Target, a phage tail protein from Rodentibacter pneumotropicus (possibly a single domain of it): MIQTYFIEFNDIFGTNSGLGGYGQKQLTWATSFIGKPIVFGSITTSLEDYHDAGVNILTKSTNTTLYWYNYEHGHPNQGLSRLQFLAIGRWK

Starting design, a 66-residue minibinder: MTELERYARILLRFVRAAGQSSQAVFLGAIALKTHYADEGDDSVTDAALEAEARRLIRELGRSEFL

A model of the two together, with the target as the first chain:
């Protein structure tokens, strides 16, 4: 089974709040897997100078829940960003 | 369209959007493995899965959709 998840946000990176913040985030898959799926994550941004942005998916992620951090280490500014997740796994 | 063709289209759209088109066959083989296992067949070899993934991606890569 493949599930995809896209999250758009217009936050300032490097804050303690919002999807652009350093806080741990989570989502629940629309259909639970029966085991931990493999997950690919990426981030895109409208700011051309964002070369230090990324996504770190946590090993504590489960068959139901994805846990991650997203970060930016360059010059954080407010811009349109998109998190892109692809999960592949067993569901039955 | 078959369920496998539908999954391959979803995968190709994602890897293109993420700038990871070179991973399409590898990810396709993993997706096929989980699909066959969900249908009760875990006997398909990794080589056979990769060959099928290459075939599906080549066929979809020649479509107007891609």
């Amino acid at each position: 089974m493949i599930q995809t998840y896209f999250i758009e946000f217009n936050d300032i990176f490097g804050t303690n709040s919002g999807l652009g913040g350093y806080g741990q985030k989570q989502l629940t898959w629309a259909t639970s897997f029966i085991g931990k799926p493999i997950v690919f994550g990426s981030i895109t941004t409208s700011l051309e100078d964002y070369h230090d942005a990324g996504v770190n998916i946590l090993t504590k992620s489960t068959n139901t829940t994805l846990y991650w951090y997203n970060y930016e280490h360059g010059h954080p500014n407010q811009g349109l960003s998109r998190l892109q997740f692809l999960a592949i796994g067993r569901w039955k | 369209m078959t369920e496998l063709e539908r999954y391959a289209r979803i995968l190709l759209r994602f890897v293109r959007a993420a700038g990871q088109s070179s991973q399409a066959v590898f990810l396709g083989a993993i997706a096929l493995k989980t699909h066959y296992a969900d249908e009760g067949d875990d006997s398909v070899t990794d080589a056979a899965l990769e060959a099928e993934a290459r075939r599906l991606i080549r066929e979809l890569g020649r479509s107007e959709f891609l």

The site consists of several target strands and the loop R90–K92 that ends the chain shown. From binder helix 1, Y7 lies against target I2, and F14 against target F6, Q84, F85 and L86. From helix 2, L27, I30 and A31 cover a nonpolar patch around target I88, while T34, A37, D38 and E39 line up along target G89–K92. Every structure and binding effect described here is a computed prediction, plausible but unmeasured.

Each variant is made from the current lead and compared with it, beginning with the starting design.

## Variant 1: A31F

Binder A31, in helix 2, rests against target I2 and I88. Changing it to phenylalanine is predicted to destabilize the complex greatly, so the starting design stays. The variant cannot be placed reliably on the target. A likely explanation is that a space suited to a methyl group cannot hold an aromatic ring.

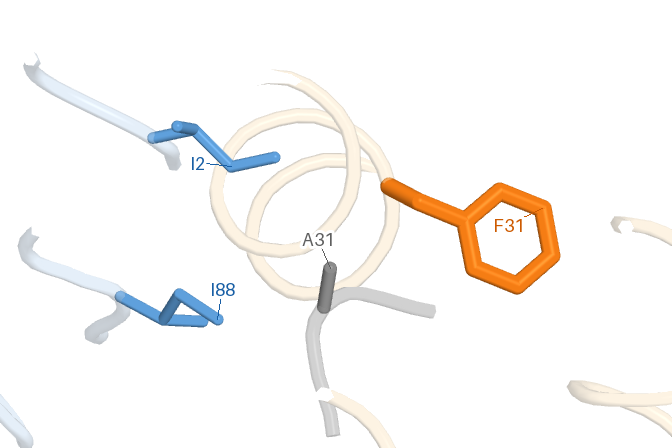
A31F laid onto the earlier pose, with the old side chain gray, the new one orange, and target I2 and I88 blue. These views use one predicted model apiece and draw its polar contacts as dashes; the text goes by what most predictions agree on, which may be fewer bonds.

## Variant 2: A18S

In helix 1, binder A18 only grazes target S42 and Q84. Serine here is predicted to destabilize the complex and is not kept. No dependable binding geometry emerges. Serine favors helices less than alanine does, and its hydroxyl may lose water without finding a partner.

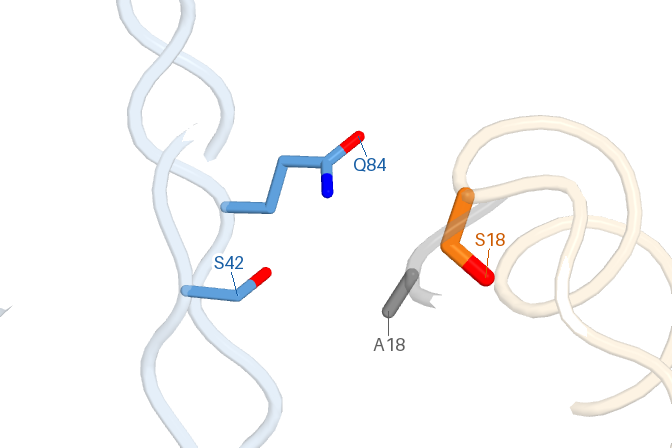
A18S beside target S42 and Q84.

## Variant 3: Y7D and A17G

Both changes fall in binder helix 1, where Y7 leans on target I2 and A17 brushes target R82 and Q84. Together they are predicted to destabilize the complex, and both are dropped. The binder's placement becomes uncertain. Aspartate puts a charge near a nonpolar side chain and glycine may loosen the helix, so either could be responsible.

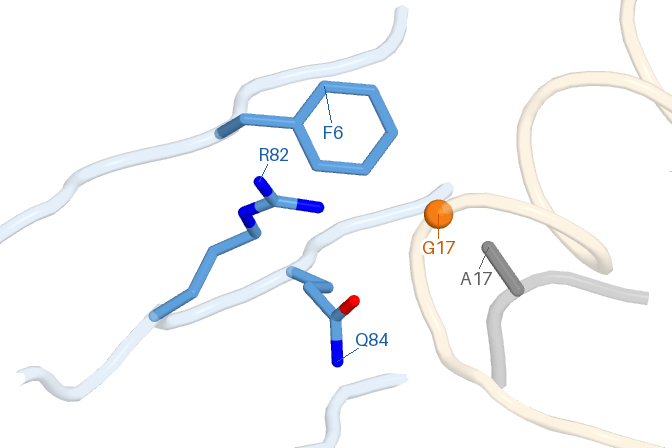
A17G with target F6, R82 and Q84.

## Variant 4: Y7Q and A29R

Binder Y7, against target I2, becomes glutamine, while binder A29, a helix 2 residue with no lasting target contact, becomes arginine. The pair is predicted to stabilize the complex, and this variant becomes the current lead.

Q7 only skims target I2, R29 makes no steady contact, and binder T34 loses its hydrogen bond to the target M1 backbone. These contacts do not explain the gain. Both new residues suit an exposed helix, which may help, but neither can be credited alone.

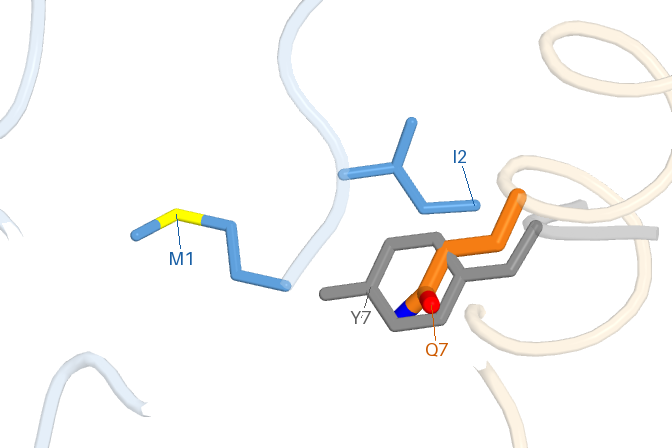
Y7Q near target M1 and I2.

## Variant 5: A18K

Lysine replaces binder A18, which lies at the edge of target S42 and Q84. The prediction is a strongly destabilized complex, so alanine stays. K18 makes only glancing contact with target F40, S42 and Q84, although binder T34 regains its hydrogen bond to target M1. The long, charged side chain probably gives up some hydration with no salt bridge in return.

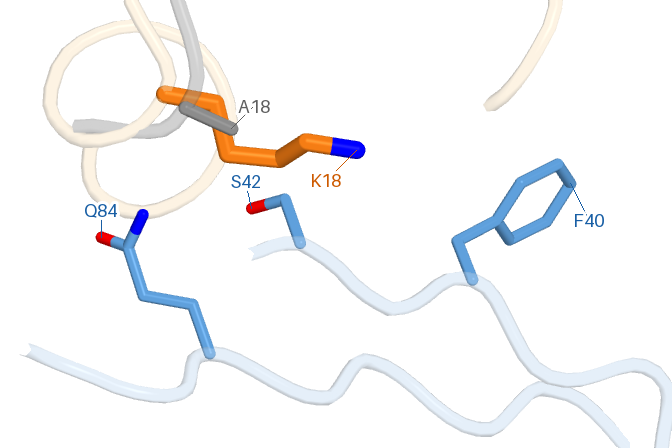
A18K among target F40, S42 and Q84.

## Variant 6: T34V

In the current lead, T34 of helix 2 sits against target G89 and R90. Valine at this position is predicted to stabilize the complex and is carried forward with Y7Q and A29R.

V34 keeps those neighbors and also reaches target I88. Valine has nearly the shape of threonine, with a methyl in place of the hydroxyl. That hydroxyl no longer bonds to target M1 in the preceding lead, so the change plausibly trades an unused polar group for nonpolar contact.

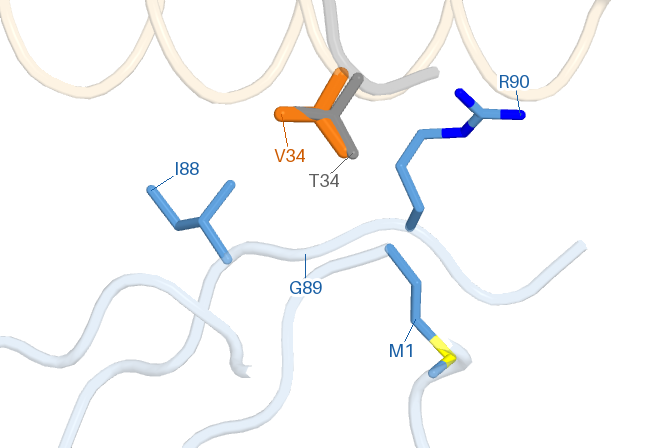
T34V with target M1, I88, G89 and R90.

## Variant 7: R13E and A18P

In binder helix 1, R13 lies against target F6, and A18 now meets target Q84. Changing them to glutamate and proline is predicted to destabilize the complex severely, and neither is kept. The binding mode is unresolved. Proline may distort the helix, and the shorter, oppositely charged glutamate may lose the contact with the aromatic ring, but their effects cannot be separated.

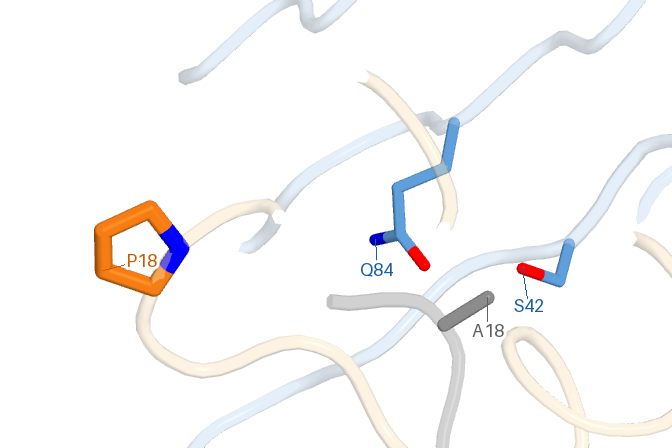
A18P laid onto the earlier pose, beside target S42 and Q84.

## Variant 8: D38E

Binder D38, in helix 2, nestles against target R90 and K92, forms a salt bridge with R90, and hydrogen bonds to the backbone of target W91 and K92. Lengthening it to glutamate is predicted to destabilize the complex, so the current lead stands.

E38 still touches target R90 and bonds to the W91 backbone, but the salt bridge and the K92 contacts disappear. Binder A37 also loses its hold on target R90. The charge is unchanged, which suggests that the exact reach of the carboxylate matters.

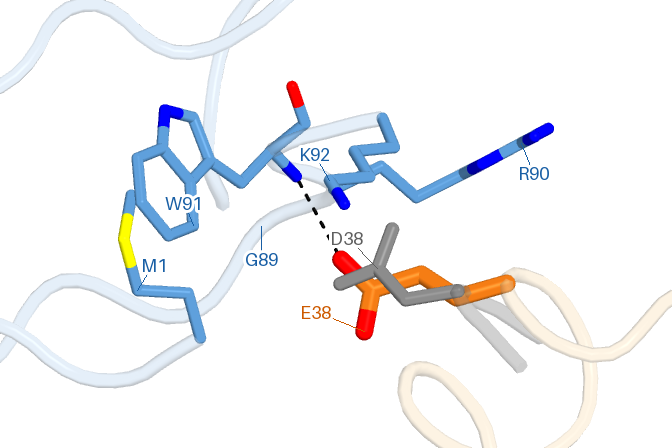
D38E with target M1 and G89 through K92.

## Variant 9: F14I

From helix 1, binder F14 spreads across target T4, F6, Q84, F85 and L86. With isoleucine there, a large destabilization is predicted, and phenylalanine is retained. The variant has no trustworthy bound arrangement. Being nonpolar seems insufficient: a smaller, branched side chain probably cannot cover the surface that the flat ring does.

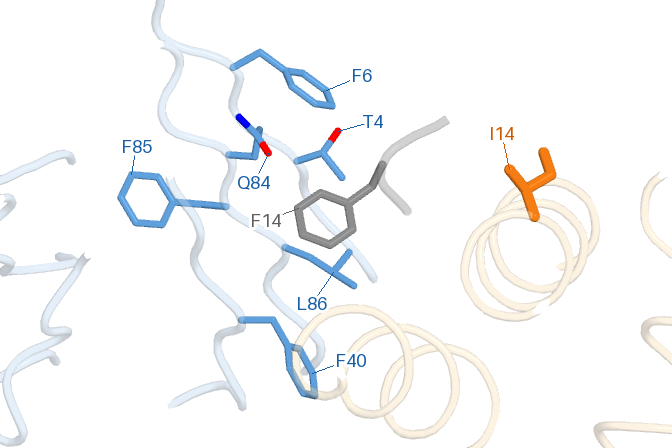
F14I laid onto the earlier pose, among target T4, F6, F40, Q84, F85 and L86.

## Variant 10: I10Q

Binder I10, in helix 1, contacts target T4. The change to glutamine is predicted to stabilize the complex, and it joins Y7Q, A29R and T34V in the current lead.

Q10 still lies against target T4. Nearby, binder A17 shifts from target F6 to Q84, and binder F14 loses touch with target T4 and F6. The contacts alone do not account for the gain. Glutamine may be a better neighbor for a polar threonine, and it generally fits helices better than β-branched isoleucine.

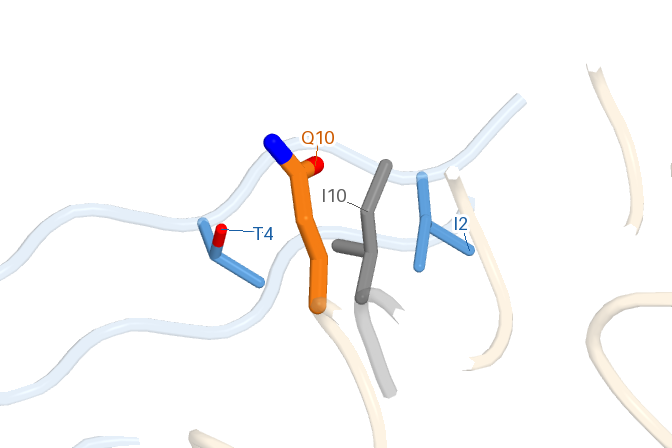
I10Q next to target I2 and T4.

## Variant 11: A37P

Binder A37, in helix 2, touches target R90 and hydrogen bonds to it through its own backbone. Proline is predicted to destabilize the complex by a wide margin and is discarded. No reliable placement is found. Lacking a backbone NH, proline probably disrupts the helical turn that presents binder residues 37 and 38 to the target loop.

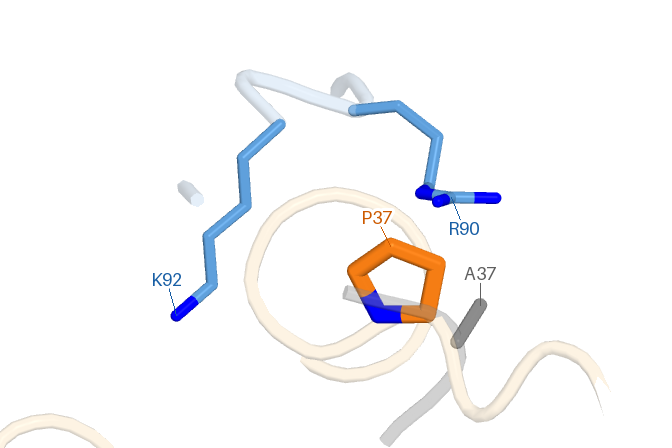
A37P laid onto the earlier pose, near target R90 and K92.

## Variant 12: D38F

Phenylalanine replaces binder D38, which bridges to target R90 and bonds to the backbone of target W91 and K92. This is predicted to destabilize the complex greatly, so aspartate remains. The new contacts cannot be assigned with confidence. A phenyl ring can replace neither the salt bridge nor those hydrogen bonds, and its bulk may crowd the loop.

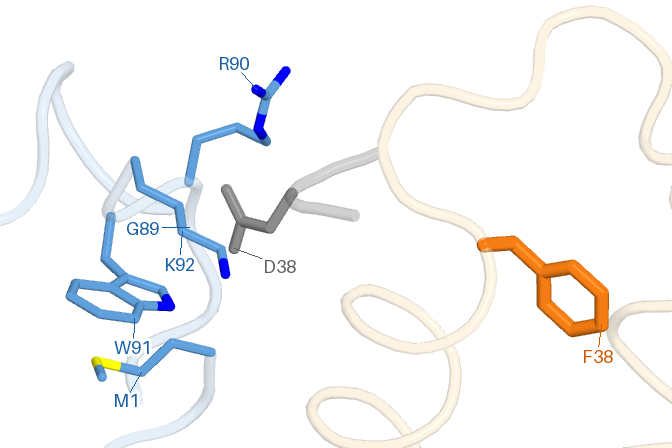
D38F laid onto the earlier pose, with target M1 and G89 through K92.

## Variant 13: A17D

Binder A17, in helix 1, now rests on target Q84. An aspartate here is predicted to destabilize the complex and is not adopted.

D17 contacts target F6 and makes a backbone hydrogen bond to target R82. Binder Q10 gains a hydrogen bond to target T4, binder F14 exchanges target F40 for T4 and F6, and binder R13 leaves target F6. The cost of placing a carboxylate beside an aromatic ring may outweigh the added bonds.

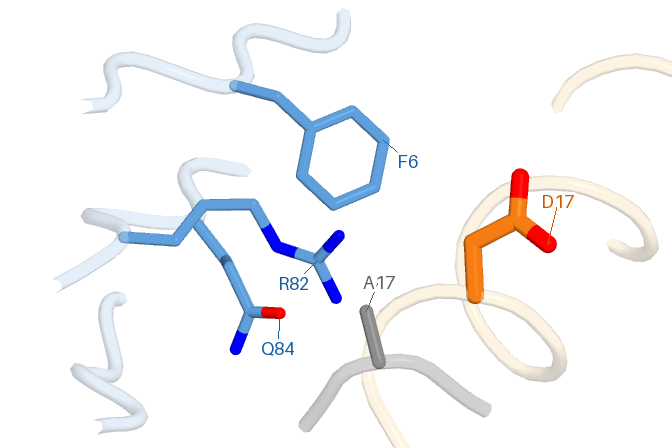
A17D with target F6, R82 and Q84.

## Variant 14: A31I

In the current lead, binder A31 sits against target I88. Enlarging it to isoleucine is predicted to destabilize the complex, and alanine is kept.

I31 reaches target I2 as well as I88. Binder Q10 adds contact with target I2 and a hydrogen bond to target T4, and binder A17 meets target F6. More contact need not mean a better fit. Taken with A31F, the result suggests that helix 2 needs a small residue here to sit close to the strands.

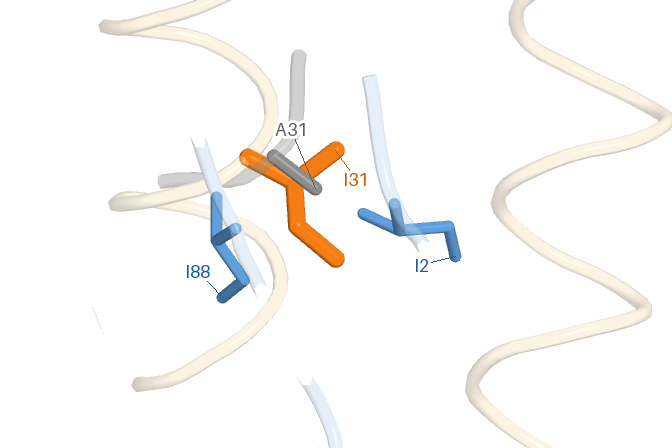
A31I beside target I2 and I88.

## Variant 15: D38Q

A neutral amide takes the place of binder D38, the partner of target R90, W91 and K92. The complex is predicted to be strongly destabilized, leaving the current lead unchanged.

Q38 touches the same residues and bonds to the target W91 backbone, but lacks the salt bridge and the bond to K92. Helix 1 contacts also shift: binder Q10 gains a hydrogen bond to the target I2 backbone, for example, while binder F14 loses target F40. Alongside D38E, this suggests that both charge and short length matter.

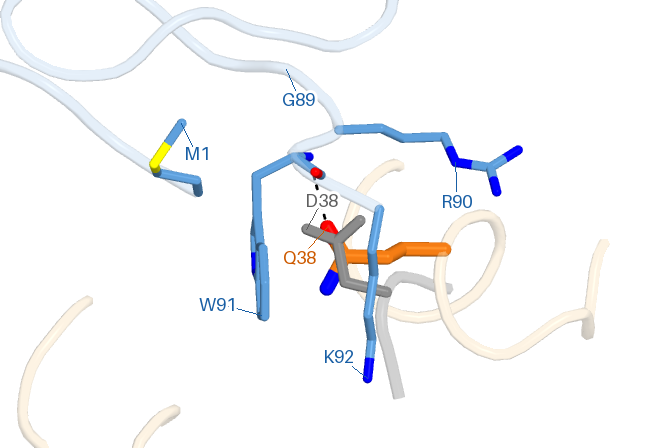
D38Q with target M1 and G89 through K92.

## Variant 16: A37R

Arginine replaces binder A37, which lies against target R90 and bonds to it through the backbone. The change is predicted to destabilize the complex sharply and is dropped. R37 only brushes target R90, and the hydrogen bond is gone. Repulsion between the arginines, along with the added bulk, is a likely cause.

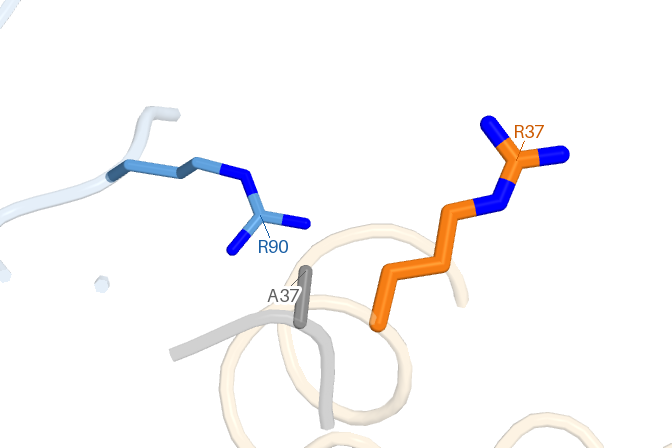
A37R beside target R90.

## Variant 17: L11V

Binder L11, in helix 1, makes only faint contact with target I2. Valine is predicted to destabilize the complex, so leucine stays. V11 is similarly marginal, while binder Q10 moves from target T4 to I2. The cause may be indirect, since valine is a poorer helix former and could alter the binder's internal packing.

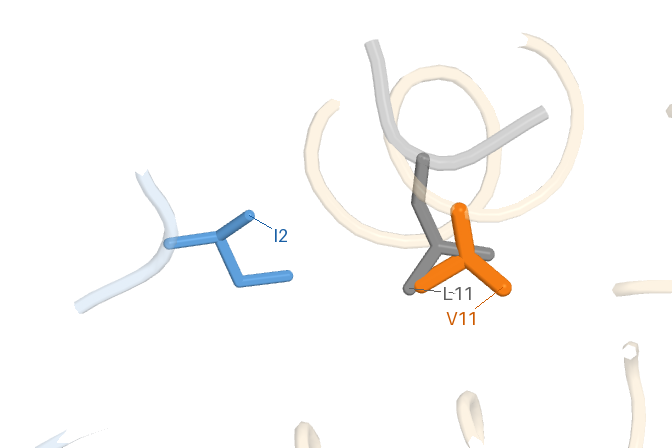
L11V near target I2.

## What the target wants

The best design is variant 10, which carries Y7Q, I10Q, A29R and T34V and is predicted to form a far more stable complex than the starting design.

Its sequence: MTELERQARQLLRFVRAAGQSSQAVFLGRIALKVHYADEGDDSVTDAALEAEARRLIRELGRSEFL

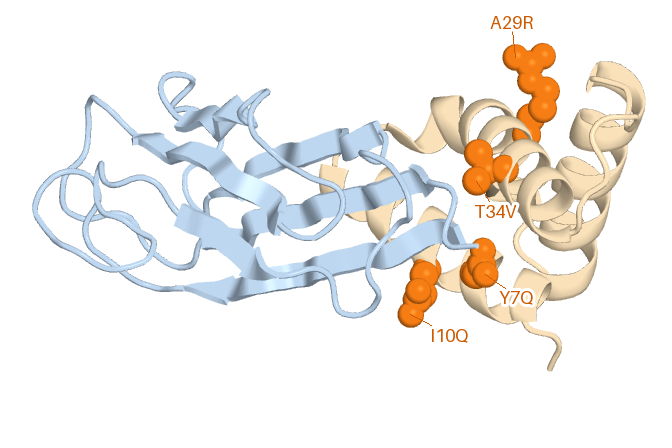
The whole final complex, with the target pale blue, the binder pale orange, and side chains that differ from the start as orange spheres.

The final interface is modelled with confidence, and the predictions favor a nonpolar center. Binder F14 lays an aromatic ring across target F40, Q84, F85 and L86, and isoleucine is a poor substitute. Target I88 is best met by a small alanine at binder position 31 and a valine at 34. Binder L27 and I30 cover target F40 and I88 respectively, though neither is varied.

At the target's R90–K92 loop, the predictions favor precise polar contacts. Aspartate at binder position 38 supplies both the salt bridge and the hydrogen bonds to the target backbone, while alanine at 37 keeps its own backbone bonded to target R90. Binder E39, also untested, pairs with target K92. Longer or neutral residues at 38 are disfavored, as are proline and arginine at 37.

Along binder helix 1, the predictions favor glutamine at 10 beside target T4, leucine at 11, and alanine at 17 and 18, where the polar and charged replacements tried all fare worse. Binder Q7, against target I2, is supported only together with R29, and binder R13, against target F6, is never changed alone. Overall, they favor keeping the interface alanines small and uncharged and avoiding residues likely to break either helix.